User: What surface does this nanobody cover on its target, the plant mitochondrial import receptor subunit TOM20?

Target: MEFSQDDFDRLLMFEHTRKSAEATYAKDPLDADNLTKWGGALIELSQFQSVPDAKNMLTDAISKLEEALVINPAKADTLWYIGNANTSYAFLTPDLAEAKVYFDKASDYFQQAVDEEPSNDLYRKSLEVTAKSCTWRFISMESVNRLWVEGLLLLPMQRVPRRTRRVVI

Starting binder: EVQLVESGGGLVQPGGSLRLSCAASGGSSSDSVWGWFRQAPGKEREFVAAINGRTGRTAYADSVKGRFTISADNSKNTAYLQMNSLKPEDTAVYYCAKREGKKLTDWGQGTLVTVSS

Structure prediction before any mutation:
Amino acid sequence: MEFSQDDFDRLLMFEHTRKSAEATYAKDPLDADNLTKWGGALIELSQFQSVPDAKNMLTDAISKLEEALVINPAKADTLWYIGNANTSYAFLTPDLAEAKVYFDKASDYFQQAVDEEPSNDLYRKSLEVTAKSCTWRFISMESVNRLWVEGLLLLPMQRVPRRTRRVVI
Amino acid sequence: EVQLVESGGGLVQPGGSLRLSCAASGGSSSDSVWGWFRQAPGKEREFVAAINGRTGRTAYADSVKGRFTISADNSKNTAYLQMNSLKPEDTAVYYCAKREGKKLTDWGQGTLVTVSS
Repeated sequence: MEFSQDDFDRLLMFEHTRKSAEATYAKDPLDADNLTKWGGALIELSQFQSVPDAKNMLTDAISKLEEALVINPAKADTLWYIGNANTSYAFLTPDLAEAKVYFDKASDYFQQAVDEEPSNDLYRKSLEVTAKSCTWRFISMESVNRLWVEGLLLLPMQRVPRRTRRVVI
Repeated sequence: EVQLVESGGGLVQPGGSLRLSCAASGGSSSDSVWGWFRQAPGKEREFVAAINGRTGRTAYADSVKGRFTISADNSKNTAYLQMNSLKPEDTAVYYCAKREGKKLTDWGQGTLVTVSS
């Protein structure tokens, strides 16, 4: 496994976010924003793991995000994150029939995010890309790379060429 | 001020069942969200189940799916956790939590569940 300095900085940032979310959870376990932040951090951290550990971490992320949806069922960013978690899991799944189950779940969650915030281009574009794919074969490395650069999907780093992340403040 | 009292814990054999209750004193909003959590010796507190009292939406930890059922009775300001097919790894102190809008209640004292032959 090979890390750039940018990868190391991202790892430290999301590890800090996870620890902060865990501390907040100990005091307030029914905070939808915190659960969403925690789930998002787990998705990002999964890209630094082996495939089995990444899949376990994505399952944990989905669990935290589902907890958030119990508290706030209409939370669009949470729905978008669950869509991303299922997409990432699908990319890590070599069996086409199994991967399709996760792609279908991702499309459903992205559709729900769009339904909650119809004017959000990020959610709509995420849906369009995922909804066209029945299998990982329709998502080329170029398409994956573009989605990552544009922030439309949170994908494992080992699935895209190494480079500077998109500048976002 | 809202206080939570957990009850219904006890000693049970593997495969047995228990029903936990969480009674809230004060507060009565139908916008309440209830959660059950557990802490085994030497482990951190972990999520078990949650229910939105308004919508009925639920979530369960993977380890308890299909065995545990959370419910809420808004008229009694009480949440329940029906625990079936209990395993030794379910042994823990069980806590409930309640959120009313942005206000979280304090933890209760918990109720001990021991699953042992």

Model: It covers a loop, Asp28 to Leu30, and an adjacent helix carrying Glu67, Val70 and Ile71, a largely hydrophobic patch with acidic edges. Numbering runs sequentially along each chain, with no antibody scheme. All structures and binding outcomes here are computed, not measured.

User: Binder Leu104, in CDR3, rests against target Asp28, Pro29 and Leu30. Could Leu104 to Arg weaken the interaction?

Model: Unlikely; predicted binding stays similar, so the baseline, the best design so far, stands. Arg104 finds no lasting contact, but binder Thr105 now hydrogen-bonds to Asp28 and meets Leu30, perhaps compensating.

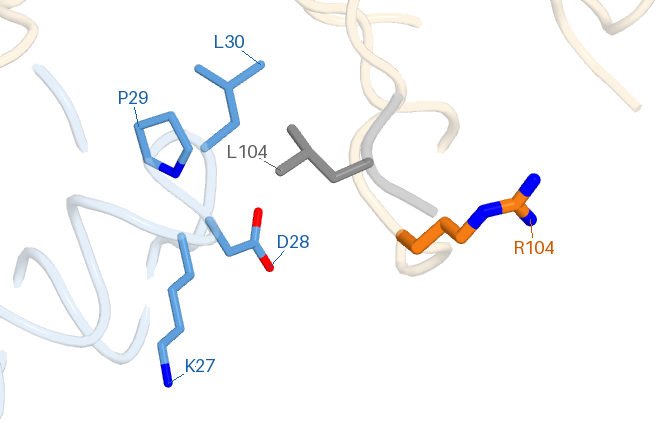
Leu104 to Arg beside target Asp28, Pro29 and Leu30, with the old side chain gray, the new orange and target residues blue. Here and below, any dashes link polar atoms that lie close in one sampled model; the description keeps to bonds found in a majority of the models.

User: I'm considering Ala50 to Ile with Arg99 to His. Ala50, in CDR2, grazes target Val70. Arg99, in CDR3, forms a salt bridge with Asp28, lies against Leu30 and hydrogen-bonds to its backbone. Better or worse?

Model: Far worse in the prediction, with no dependable binding arrangement. Histidine is shorter and mostly uncharged, so it probably cannot replace arginine, but Ile50 may also contribute.

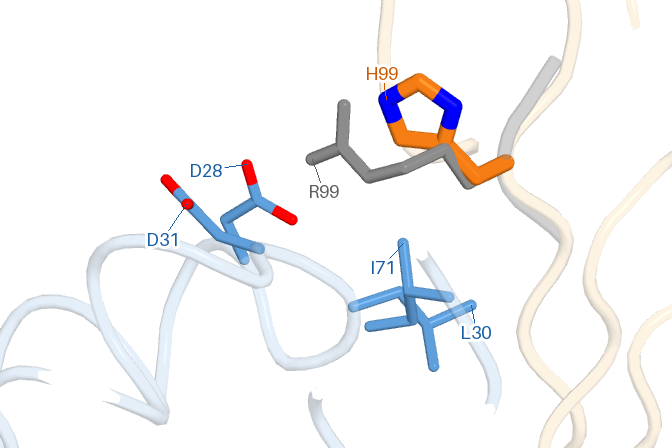
Arg99 to His, overlaid on the baseline pose, near target Asp28 and Leu30.

User: Binder Asn52 contacts target Val70 and hydrogen-bonds to its backbone, while Ala97 skims Pro29 and Leu30. How does Asn52 to Gly with Ala97 to Arg alter recognition?

Model: Predicted recognition worsens greatly, and the binder's placement becomes uncertain. Glycine has no side chain to offer a hydrogen bond, and arginine may crowd the target loop. Either could be responsible.

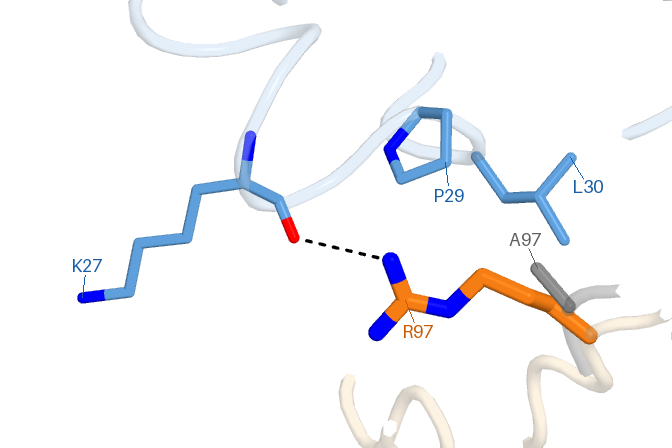
Ala97 to Arg near target Pro29 and Leu30.

User: Binder Arg57, in CDR2, lies across target Leu69, Val70 and Pro73. Arg57 to Ser would impair recognition. True?

Model: Not true; modelled recognition holds steady, and the baseline stays. Serine only brushes Val70, so the long side chain's packing seems dispensable.

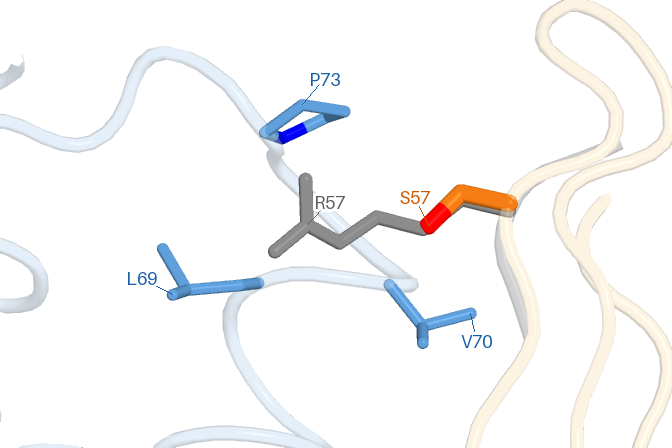
Arg57 to Ser beside target Leu69, Val70 and Pro73.

User: Binder Gly35, in CDR1, just reaches target Leu30, and Arg57 covers Leu69, Val70 and Pro73. Up, down or flat for Gly35 to Lys with Arg57 to Lys?

Model: Sharply down in the prediction, with no reliable pose. Since position 57 tolerates serine, suspicion falls on Lys35, which may force bulk and charge against Leu30, though this variant cannot separate them.

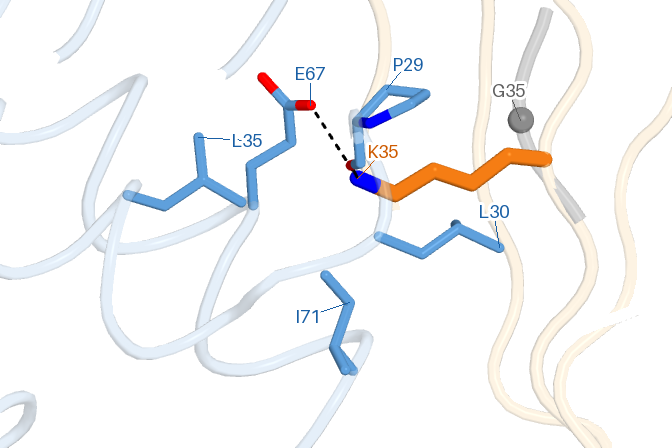
Gly35 to Lys near target Pro29, Leu30 and Glu67.

User: Binder Leu104 sits on the Asp28 to Leu30 loop, and Thr105 has no persistent target contact. Could Leu104 to Asn with Thr105 to Gly weaken the interaction?

Model: Unlikely; it is predicted to strengthen it, and this variant becomes the baseline. Asn104 only grazes Asp28 and Gly105 makes no regular contact, but binder Ala97 now packs against Leu30. CDR3 may settle more comfortably, though neither edit can take the credit alone.

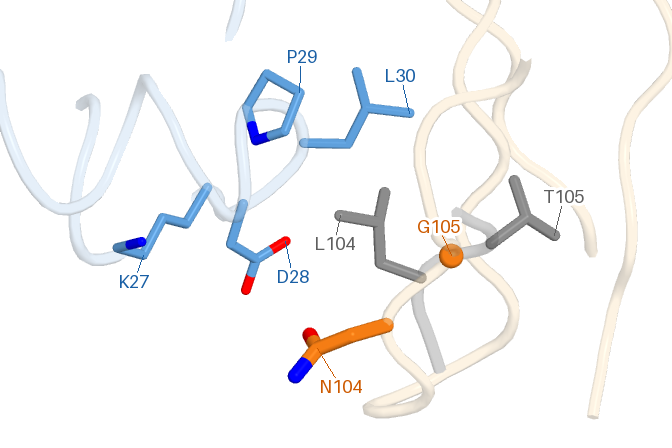
Leu104 to Asn and Thr105 to Gly beside target Asp28, Pro29 and Leu30.

User: Binder Val33, in CDR1, nestles against target Leu30 and Ile71, and Ile51 lightly touches Val70. Would Val33 to Phe with Ile51 to Val bind better or worse?

Model: Predicted binding is much worse, and no convincing pose emerges. An aromatic ring may be too large for the space valine fills, although an effect of Val51 cannot be excluded.

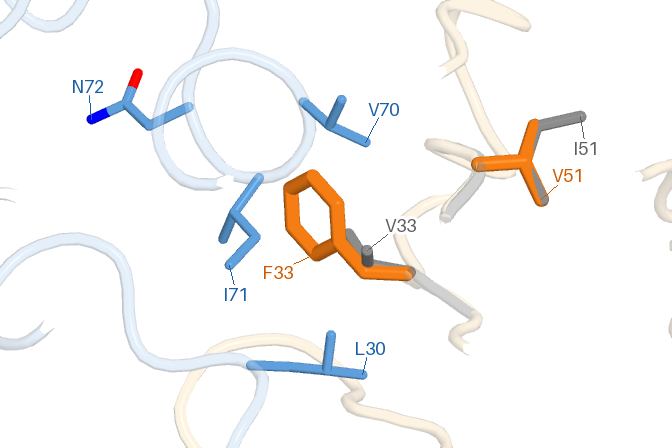
Val33 to Phe and Ile51 to Val, overlaid on the baseline pose, near target Leu30, Val70 and Ile71.

User: Binder Ala50 and Ile51 both skim target Val70. How does Ala50 to Ile with Ile51 to Phe change recognition?

Model: Modelled recognition worsens. The binder docks differently, with Ile50 against Glu67 and Val70, and Phe51 making no stable contact. The added bulk at either position may displace it.

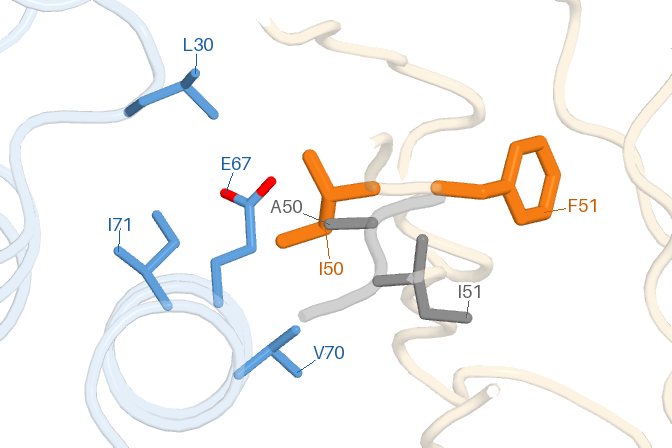
Ala50 to Ile and Ile51 to Phe near target Glu67 and Val70.

User: In the current baseline, binder Arg57 forms a salt bridge with target Glu66 besides covering Leu69, Val70 and Pro73. Thr58 brushes Val70. Arg57 to His with Thr58 to Ser would impair recognition. True?

Model: Not true; predicted recognition is about the same, so neither edit is kept. His57 only grazes Val70 and Pro73, and Ser58 still brushes Val70. Even the salt bridge appears optional, perhaps because it lies at the exposed rim.

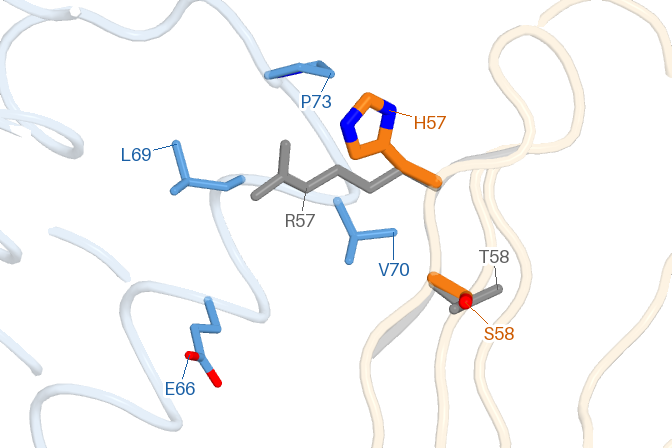
Arg57 to His and Thr58 to Ser near target Glu66, Val70 and Pro73.

User: Binder Ala50 has only its light touch on target Val70. Up, down or flat for Ala50 to Phe?

Model: Steeply down, by prediction. The ring reaches Leu30, Glu67 and Ile71, but in a different pose. This single edit suggests there is little room here, in keeping with both Ile50 variants, and shows that new contacts need not mean a better fit.

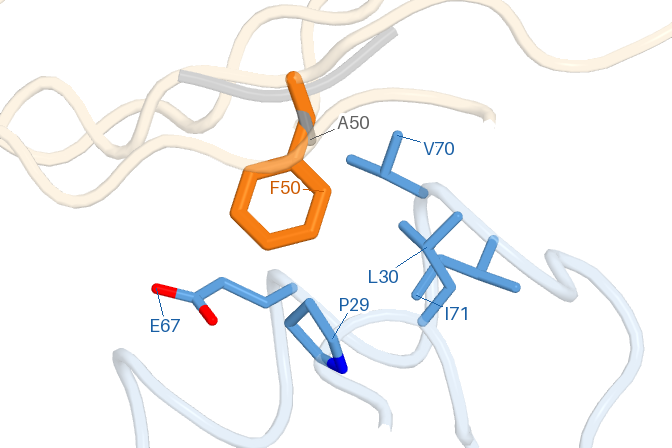
Ala50 to Phe among target Leu30, Glu67, Val70 and Ile71.

User: Binder Gly35 makes marginal contact with target Leu30. Could Gly35 to Ser weaken the interaction?

Model: Yes, it likely weakens it greatly. Serine still just reaches Leu30, but binder Trp107 loses a hydrogen bond that the baseline makes to the backbone of target Ala26. Even a small side chain may disturb the close fit, consistent with the Lys35 variant.

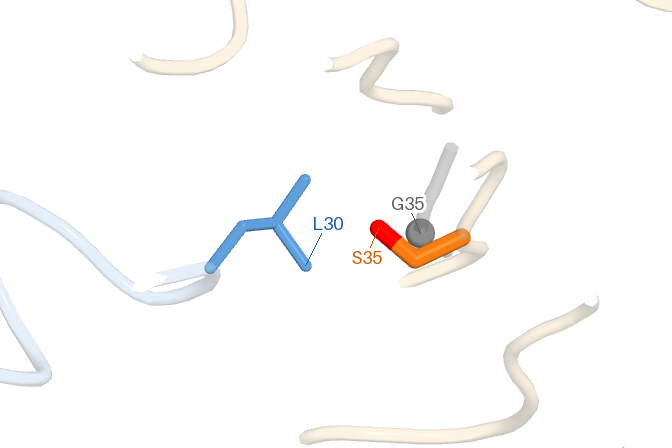
Gly35 to Ser beside target Leu30.

User: Binder Ile51 grazes target Val70, and Lys98 grazes Leu30. Is Ile51 to Asp with Lys98 to Val better or worse than the baseline?

Model: Worse; predicted binding drops. Both light contacts persist, and binder Asn52 even gains a hydrogen bond to the backbone of Ile71, so the contacts don't explain it. Position 51 usually faces the nanobody's core, where a charge could be disruptive, but Val98 may matter too.

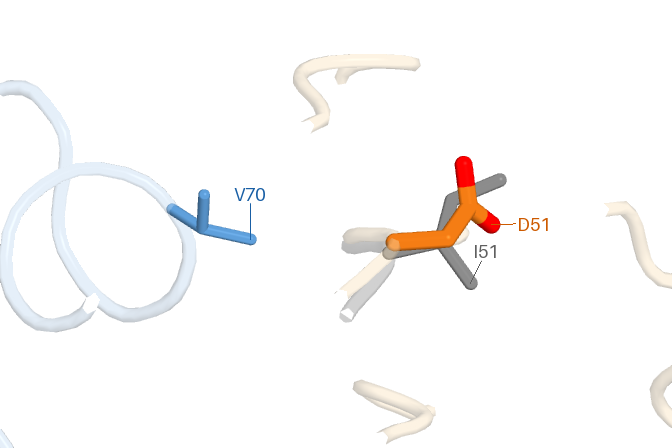
Ile51 to Asp near target Val70.

User: Binder Thr58 brushes target Val70, and Asn104 brushes Asp28. What does Thr58 to Asp with Asn104 to His do to recognition?

Model: Predicted recognition is essentially unchanged, and the baseline stays. Asp58 keeps the light contact, while His104 packs against Asp28. Both positions seem to accept different polar side chains.

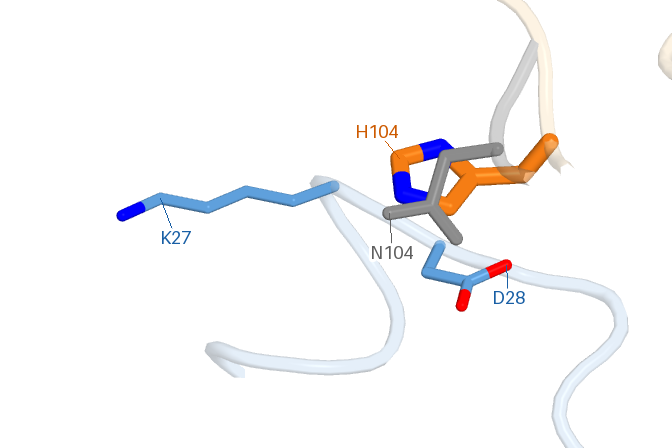
Asn104 to His near target Lys27 and Asp28.

User: Binder Ser28, in CDR1, has no consistent target contact. Ser28 to Thr would impair recognition. True?

Model: Not true; predicted recognition improves, making this the new baseline. Thr28 has no consistent contact either, so direct interactions offer no explanation. Its branched side chain might influence the shape of CDR1.

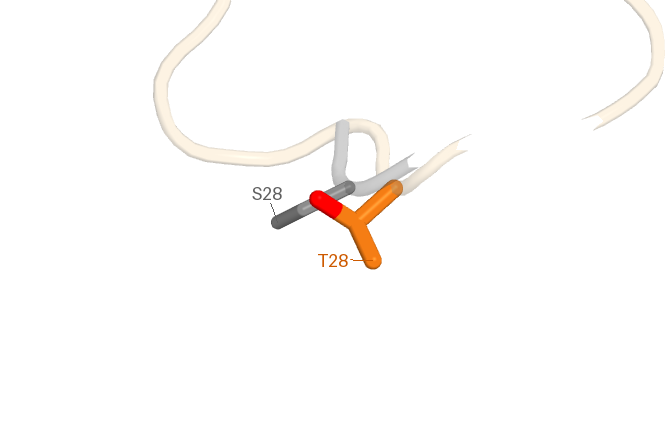
Ser28 to Thr, with no target residue close enough to be drawn.

User: Binder Arg99 retains its salt bridge to target Asp28 and its hold on Leu30, and Asn104 now hydrogen-bonds to Asp28. Up, down or flat for Arg99 to Tyr with Asn104 to Ile?

Model: Far down in the prediction, with no trustworthy pose. The edits remove both polar partners of Asp28. Position 104 accepts several residues, whereas both variants lacking Arg99 fare badly, so arginine is the likelier loss, though it is never changed alone.

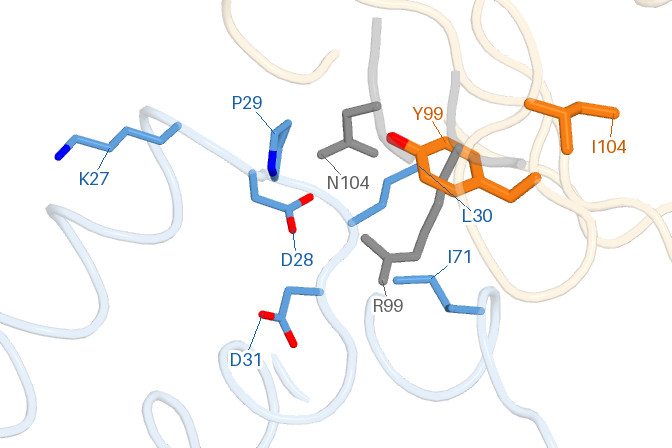
Arg99 to Tyr and Asn104 to Ile near target Asp28 and Leu30.

User: Which design is best overall?

Model: The one carrying Ser28 to Thr, Leu104 to Asn and Thr105 to Gly. It is predicted to bind better than the start, with moderate confidence in its interface.

Final binder: EVQLVESGGGLVQPGGSLRLSCAASGGTSSDSVWGWFRQAPGKEREFVAAINGRTGRTAYADSVKGRFTISADNSKNTAYLQMNSLKPEDTAVYYCAKREGKKNGDWGQGTLVTVSS

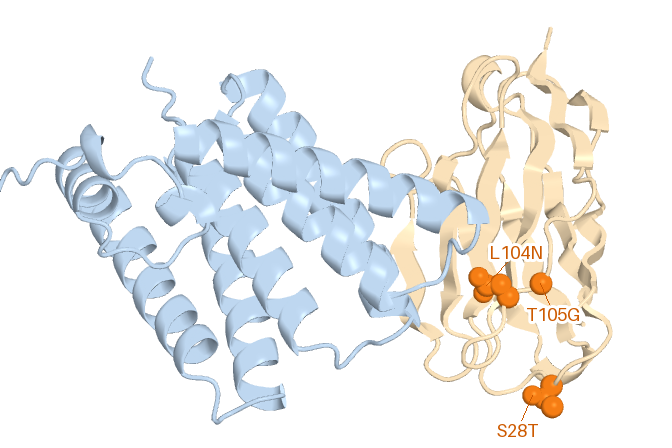
The final complex, with the target pale blue, the binder pale orange and side chains differing from the start as orange spheres.

User: What does this target want from a binder?

Model: The predictions favor close hydrophobic packing with polar anchors. Binder Val33 covers target Leu30 and Ile71, and Ala97 adds to the packing on Leu30. Framework aromatics, untested by edits, flank them: Phe37 on Tyr25 and Pro29, Phe47 on Glu67, and Trp107 on Pro29 and the Ala26 backbone. The apparent anchors are a long, positive Arg99 for Asp28 and the Leu30 backbone, and Asn52 donating a hydrogen bond to the Val70 backbone.

They also favor binder Thr28 and the Asn104 and Gly105 pair, while positions 57 and 58 tolerate various polar residues. Above all, they favor keeping Gly35 and Ala50, where added bulk is costly. On the weaker evidence of paired edits, avoid enlarging Val33 or Ala97, or replacing Ile51, Asn52 or Arg99.